The target is a Mov34/MPN/PAD-1 family protein from Ruminococcus gnavus.

Target sequence: MRSTTVVFDTIKVNIDEKVIAEFKKYEQSVGRCEQGGILLGKYNPTDREYVITDITIPGSNDKQGPFFFVRDRIDAQEQINEYWNESDGIINYLGEWHTHPQEYPIPSHVDNALIRQVIDDGSVIWPEMLMIIVGIKNTITLIVTEKSVENRKQYKKEMKY

Starting minibinder: MLTLKEIEEAAKKILKGIKKEGSKSRKQAKDIFLFNIRNYYYWNVGKKPTKKLLKKLLKLVFG

Backbone model:
Amino acid sequence: MRSTTVVFDTIKVNIDEKVIAEFKKYEQSVGRCEQGGILLGKYNPTDREYVITDITIPGSNDKQGPFFFVRDRIDAQEQINEYWNESDGIINYLGEWHTHPQEYPIPSHVDNALIRQVIDDGSVIWPEMLMIIVGIKNTITLIVTEKSVENRKQYKKEMKY
Amino acid sequence: MLTLKEIEEAAKKILKGIKKEGSKSRKQAKDIFLFNIRNYYYWNVGKKPTKKLLKKLLKLVFG
């Protein structure tokens, strides 16, 4: 299966083509609420390689606005457990995705606050937190934030598919 | 709440999943295992596993 690979210094992120196909379904149109979910996949710490293999979709209790993950924790956990079981424990939480109604979307103040909150709460137990913002016109922005408190470096890559 | 038996079963399942992914060095397999078992533990317990528990689980599945 074809995938998209992005390299930031020594960090490699592969985005599976089926994930890109799913993002096409969730473009935020005018008059619709922000949608989002969880990025799921694999991480090889030896090679510093992430492979985003799956996303979760919004549950029936989705709400407009930021902090989607915090408000839908029960639904998110159920979906994470299902992917974990089906993959024999090798597909896990990698980060979060959501929509912005703009081309080549930029993370908002709230998005960056969420990244800090997720890292500080210990939800990210690996060195980087991943976020994908799905824009309009088949654009996405991949954001990789290092967990290090001293130098919380953030890498960004804008892509069109 | 996870029991020790449940955590040990999860560890064995993760190793099975890693082996299905193809040939990996022993170091790569251990690193991937630790990533996955920490993730599993966190999502089911709400906190990080102790180093002692991780060492026990590594010994259980890798010898």

Every structure and outcome here comes from a model's prediction rather than an experiment.

Q: Would ordering G17N, N36S and N44P together give me a better predicted binder than the starting design?

A: No, a far worse one, with no reliable placement on the target. The binder's Gly17 sits beside target Asp88 and Ile90, perhaps with little room to spare, and its Asn36 hydrogen-bonds to target Asn92. Serine may fall short of that partner, while proline could disrupt the second helix. Any of these might be responsible. The starting design remains the reference.

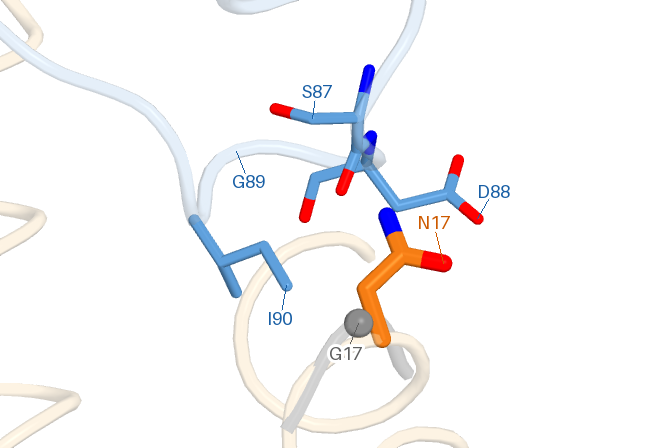
G17N overlaid on the reference's pose near target Asp88 and Ile90, with the old side chain gray, the new one orange and target residues blue. Dashes in these pictures mark polar contacts in a single prediction; the discussion ignores those that don't recur across predictions.

Q: Does the Q28E and F35W variant represent an improvement in predicted binding?

A: Yes, an improvement, and it becomes the reference. In the second helix, Glu28 trades glutamine's hydrogen bond to target Asp47 for one to target Asn44, although it brings a like charge near Asp47. Phe35 rested on the target's Tyr43, Asn92 and Trp126; the larger Trp35 covers its Pro45, Ile125, Trp126 and Pro127. A broad ring plausibly suits this nonpolar patch, but neither substitution is tested alone.

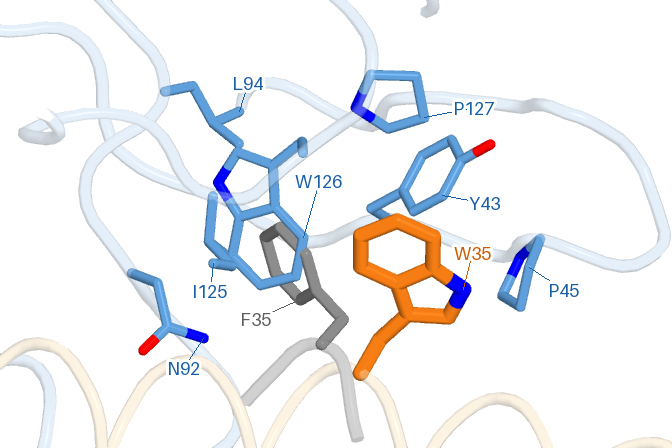
F35W among target Pro45, Ile125, Trp126 and Pro127.

Q: Would Y40L hurt the binder's predicted grip?

A: No, binding should hold steady. Leucine lies against target Trp84 as tyrosine did, suggesting that this second-helix contact needs no aromatic ring. The reference keeps Tyr40.

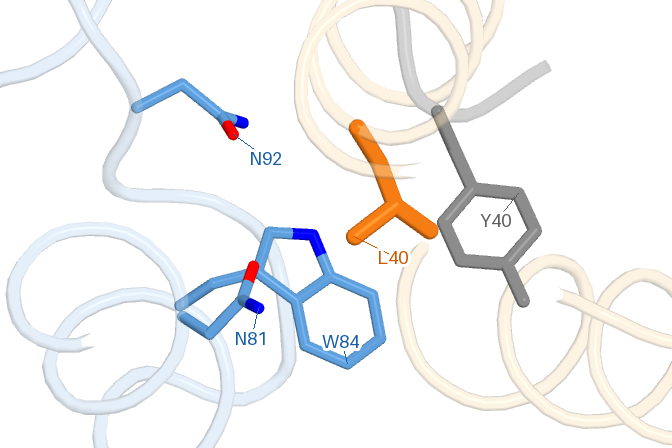
Y40L beside target Trp84.

Q: Is G17M with I32V a neutral change for predicted binding?

A: No, it is highly detrimental, and the model finds no convincing complex. Methionine adds bulk where the first helix passes target Ser87, Asp88 and Ile90. Valine shortens a side chain that lay on target Asn44 and Pro45. Crowding, lost packing or both could explain it, and both substitutions are dropped.

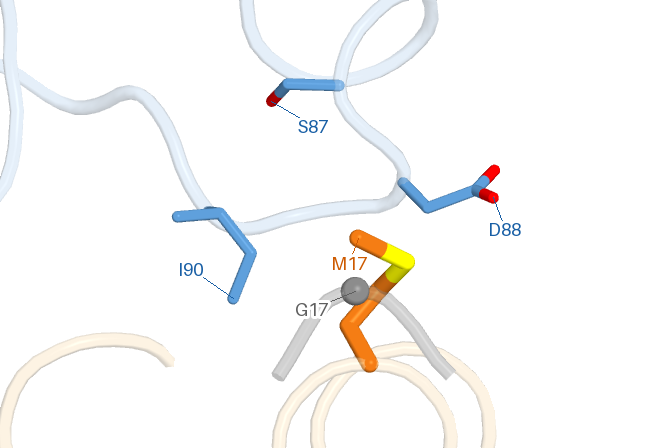
G17M near target Ser87, Asp88 and Ile90.

Q: Would ordering K20H, W35Q and W43Y give me a better predicted binder?

A: No, a much worse one, whose position on the target is uncertain. The binder gives up the lysine that paired with target Asp88, the tryptophan on the Ile125 to Pro127 loop, and the tryptophan against target Gln77 and Ile80. Losing a charge and shrinking both large side chains could each be costly. The reference stands.

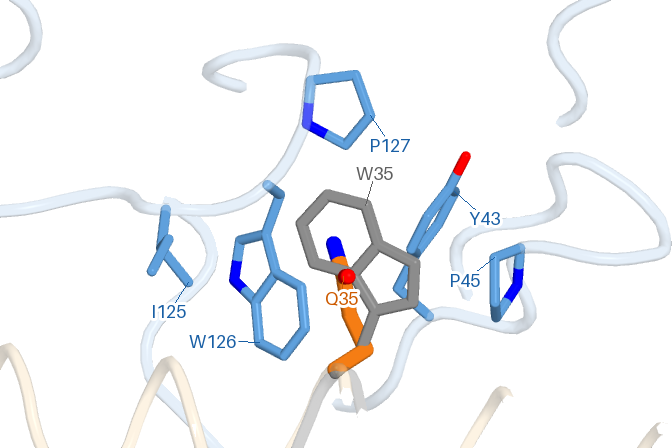
W35Q near target Pro45, Ile125, Trp126 and Pro127.

Q: Does I14V improve predicted binding?

A: Yes, it does, and it is carried forward. In the first helix, valine touches target Trp84 and Gly89 just as isoleucine did. Elsewhere, binder Lys24 gains a salt bridge to target Asp47, while Trp35 loses some packing. The smaller side chain may let the helices settle differently, but the contacts offer no clear explanation.

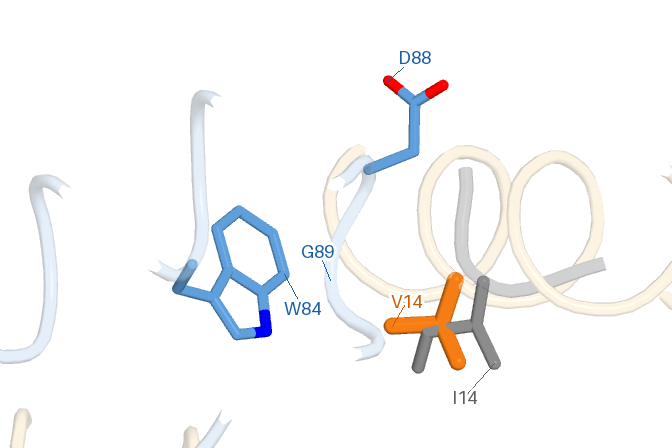
I14V beside target Trp84 and Gly89.

Q: Would Y42W weaken the binder's modelled hold on the target?

A: No, it should stay about the same. Late in the second helix, tryptophan keeps tyrosine's packing on target Ile125 and Trp126 and the backbone hydrogen bond to target Arg73. It also reaches the target's Phe69 and Asp121, to no evident benefit. Tyr42 stays.

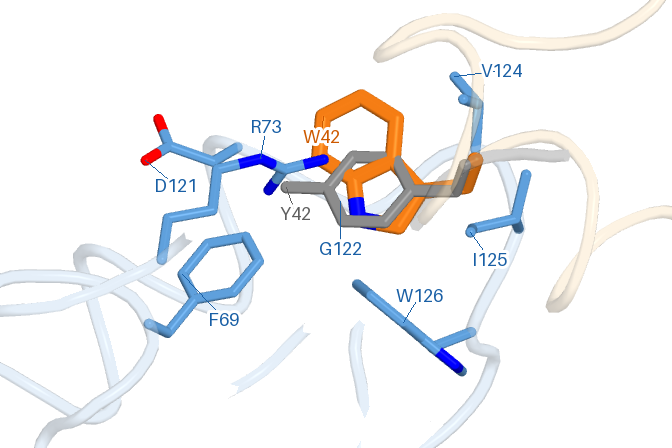
Y42W among target Phe69, Arg73, Asp121, Ile125 and Trp126.

Q: Is the combination of K20E, Y40W and Y42H neutral in the prediction?

A: No, it is very damaging and is discarded. Glu20 replaces a salt bridge to target Asp88 with a like charge, making repulsion a natural suspect. However, Trp40 also puts more bulk against target Trp84, and His42 leaves target Trp126 while hydrogen-bonding to Arg73 and the Gly122 backbone. The blame cannot be assigned to one substitution.

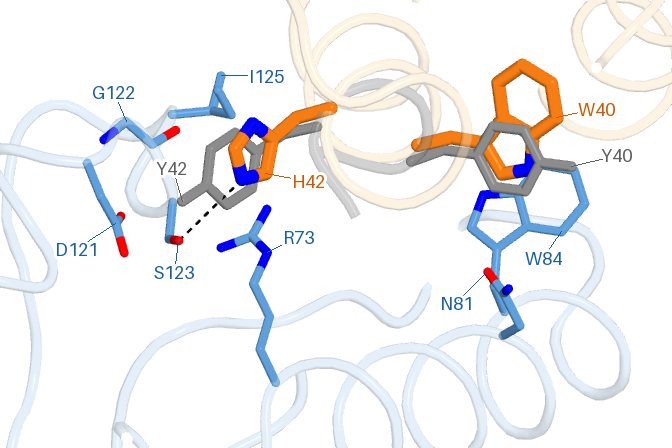
Y42H and Y40W with target Arg73, Trp84, Gly122 and Ile125.

Q: Would ordering K19E, Y42W and K48A get me a better predicted binder?

A: No, an equivalent one, so the reference is unchanged. Position 19 has no lasting target contact with either charge, and loop position 48 only grazes target Ile125 as lysine or alanine. Trp42 now reaches the target's Phe68 and Phe69 and hydrogen-bonds to its Asp121 backbone. Again, the larger ring brings no apparent gain.

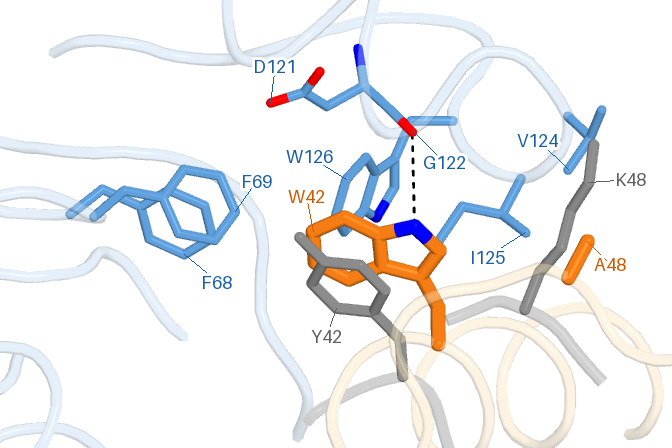
Y42W and K48A near target Phe68, Phe69, Asp121 and Ile125.

Q: Does V45A represent an improvement in computed binding?

A: No; binding is neither better nor worse. Val45, at the end of the second helix, only brushes target Arg73, and alanine makes no steady contact. There seems to be little to lose here. The reference retains valine.

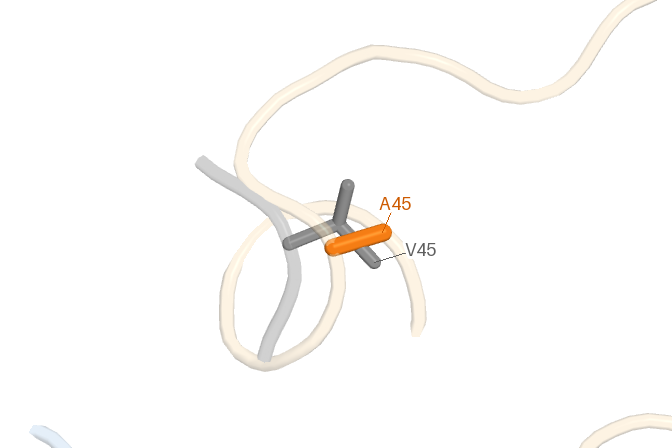
V45A, with no target residue close enough to be drawn.

Q: Would I32N hurt the binder's predicted grip?

A: Yes, it would weaken it greatly. Ile32 presses against target Asn44, whereas asparagine only skims the target's Tyr43 to Pro45 stretch. The binder's Glu28 also loses packing on Asn44, and its Asp31 loses a hydrogen bond to target Thr46. Isoleucine's nonpolar bulk probably seats this part of the second helix, and it stays.

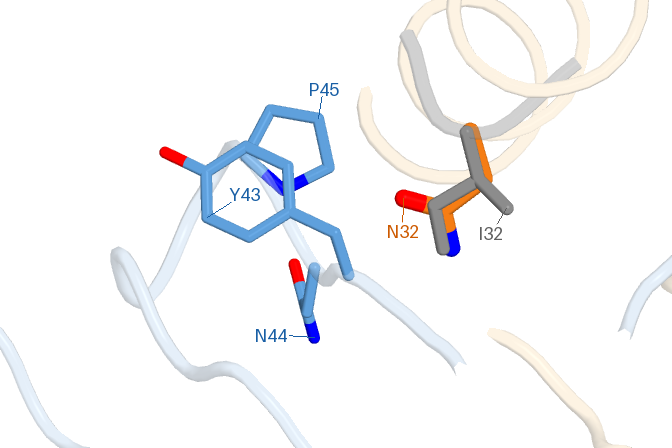
I32N beside target Tyr43, Asn44 and Pro45.

Q: Is W43F with N44K neutral as far as predicted binding goes?

A: No, it is detrimental and is not kept. Trp43 nestles among the target's Phe69, Arg73, Ala76, Ile80, Tyr93 and Trp126, whereas phenylalanine reaches just Gln77 and Ile80. Binder Asn44 hydrogen-bonds to target Gln77 and Asn81, and lysine keeps only the Asn81 bond. An underfilled pocket and the lost polar link may both contribute.

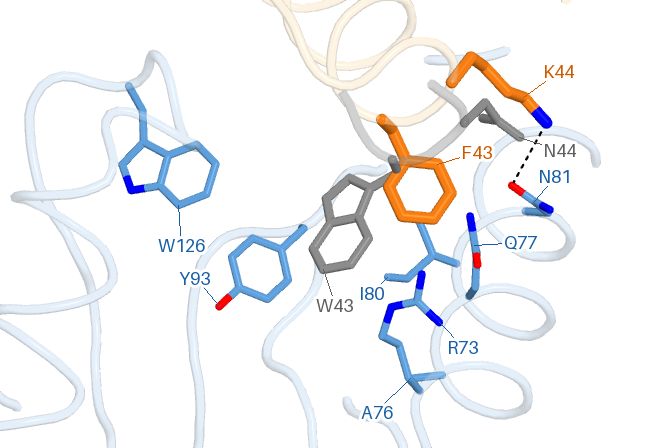
W43F and N44K near target Gln77, Ile80, Asn81 and Tyr93.

Q: Would ordering D31N, N36T and N39L give me a better binder, by prediction?

A: No, a far worse one that cannot be placed with confidence. All of these second-helix residues made hydrogen bonds: Asp31 to target Thr46, Asn36 to target Asn92, and Asn39 to the backbone of target Tyr93. Leucine's side chain cannot make such a bond, and threonine has less reach than asparagine. Disruption along this target strand is plausible, though unproven. The reference stands.

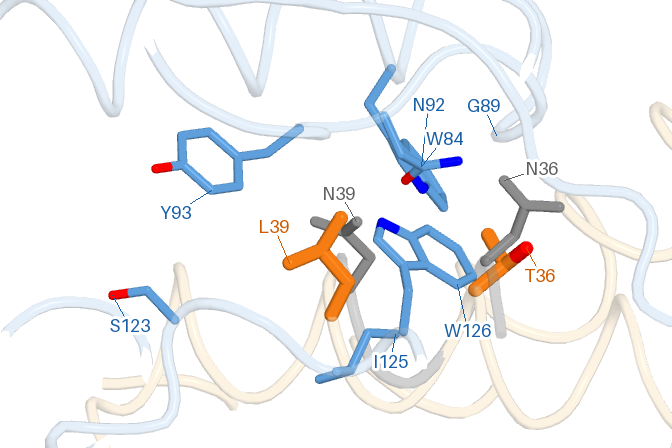
N39L and N36T near target Asn92 and Tyr93.

Q: Does the D31S, Y40H and K48A variant improve predicted binding?

A: Yes, and it becomes the reference. Ser31 preserves aspartate's contact with target Pro45 and hydrogen bond to Thr46, while shedding a negative charge not far from target Asp47. His40 still rests on target Trp84, and Ala48 remains at the fringe near target Ile125. The contacts change too little to explain the gain, which even survives loss of binder Lys24's salt bridge.

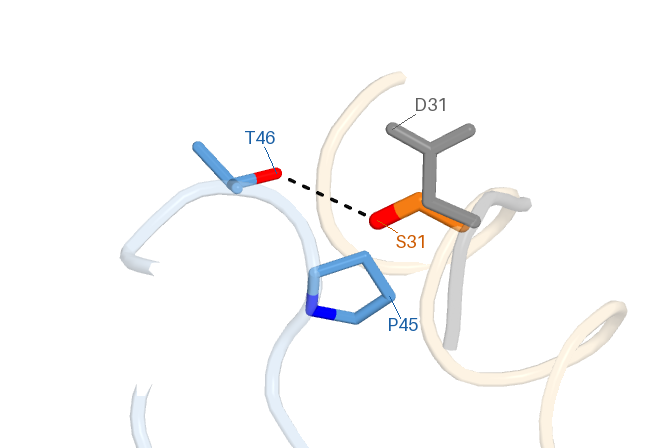
D31S beside target Pro45 and Thr46.

Q: Would W35L, H40F and Y42Q together hurt the modelled grip?

A: Yes, they would weaken it, and none is kept. Trp35 by now lies on the target's Tyr43, Asn92 and Leu94; leucine keeps Tyr43 but shifts toward Pro45, Ile125 and Trp126. Gln42 loses tyrosine's contact with target Trp126. Phe40 stays on target Trp84, but binder Val14 comes away from it. Lost aromatic surface or a displaced first helix could be the cause.

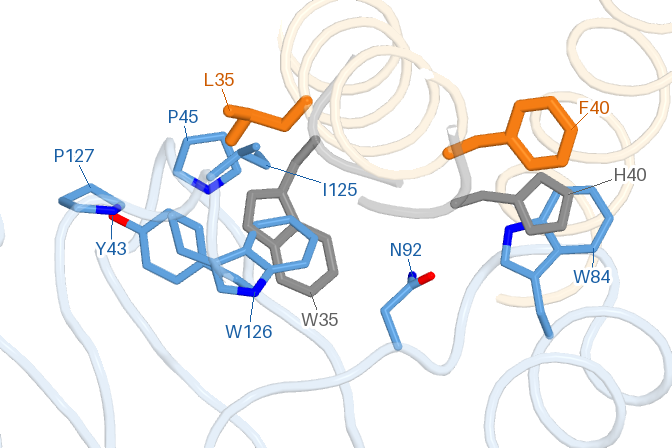
W35L and H40F with target Tyr43, Pro45, Trp84 and Trp126.

Q: Is the K16R, I32H and N39R variant neutral for predicted binding?

A: No, it is detrimental, and the reference stays. Arg16 loses lysine's faint contact with target Asp88. His32 adds a hydrogen bond to target Asn44, but binder Glu28 and Ser31 lose theirs to Asn44 and Thr46. Arg39 bonds to the target backbone at Ile125 instead of Tyr93. The new bonds seem not to compensate for those displaced.

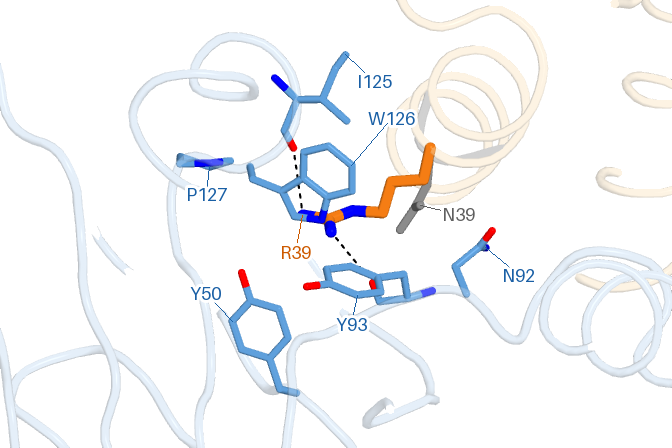
N39R near target Asn92, Tyr93, Ile125 and Trp126.

Q: Would ordering K13H and N39Y give me a better predicted binder?

A: No, a much worse one. His13 still touches target Trp84 and Asp88, but lacks lysine's salt bridge to Asp88 and hydrogen bond to the target's Asn85 backbone. Tyr39 keeps the bond to target Tyr93 and spreads toward Ser123 and Ile125, while binder Ser31 and Ile32 lose their hold on target Thr46 and Asn44. The missing charge or the added bulk could be at fault. Both are discarded.

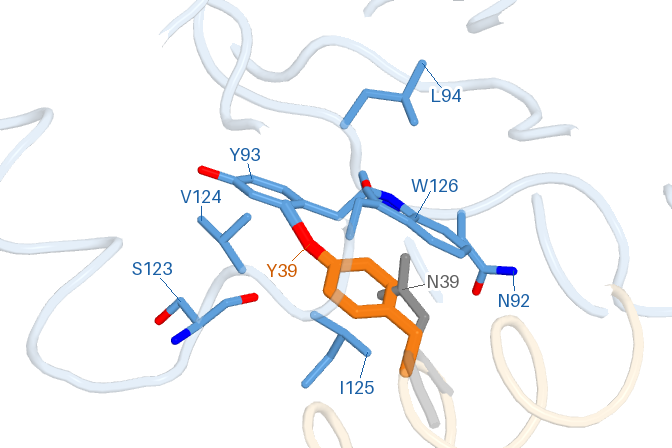
N39Y among target Asn92, Tyr93, Ser123 and Trp126.

The best design overall carries I14V, Q28E, D31S, F35W, Y40H and K48A. It is predicted to bind far better than the start, with a confidently modelled interface.

Final sequence: MLTLKEIEEAAKKVLKGIKKEGSKSRKEAKSIFLWNIRNHYYWNVGKAPTKKLLKKLLKLVFG

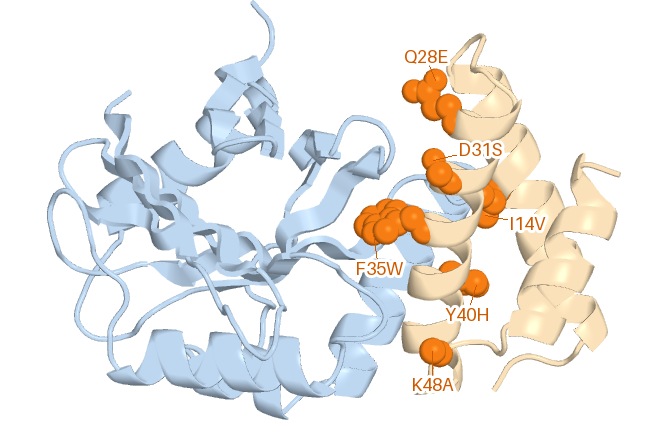
The final complex, with the target pale blue, the binder pale orange and side chains that differ from the start as orange spheres.

The predictions favor a first helix with Val14 against target Trp84, and Lys13 and Lys20 facing target Asp88. In the second helix, they favor Ile32 on target Asn44, Trp35 by target Tyr43 and Leu94, and Trp43 in the pocket around target Ile80 and Tyr93. The amides of binder Asn36, Asn39 and Asn44 supply hydrogen bonds to the target's Asn92, Tyr93 backbone, and Gln77 and Asn81, respectively, while Glu28 and Ser31 engage target Asn44 and Thr46.

Binder position 40 accepts tyrosine, leucine or histidine, position 42 accepts tyrosine or tryptophan, and positions 19, 45 and 48 appear forgiving. The clearest thing to avoid is asparagine in place of Ile32. On the weaker evidence of combined substitutions, the predictions also discourage enlarging Gly17, removing the positive charges near target Asp88, shrinking either tryptophan, and replacing the interface asparagines.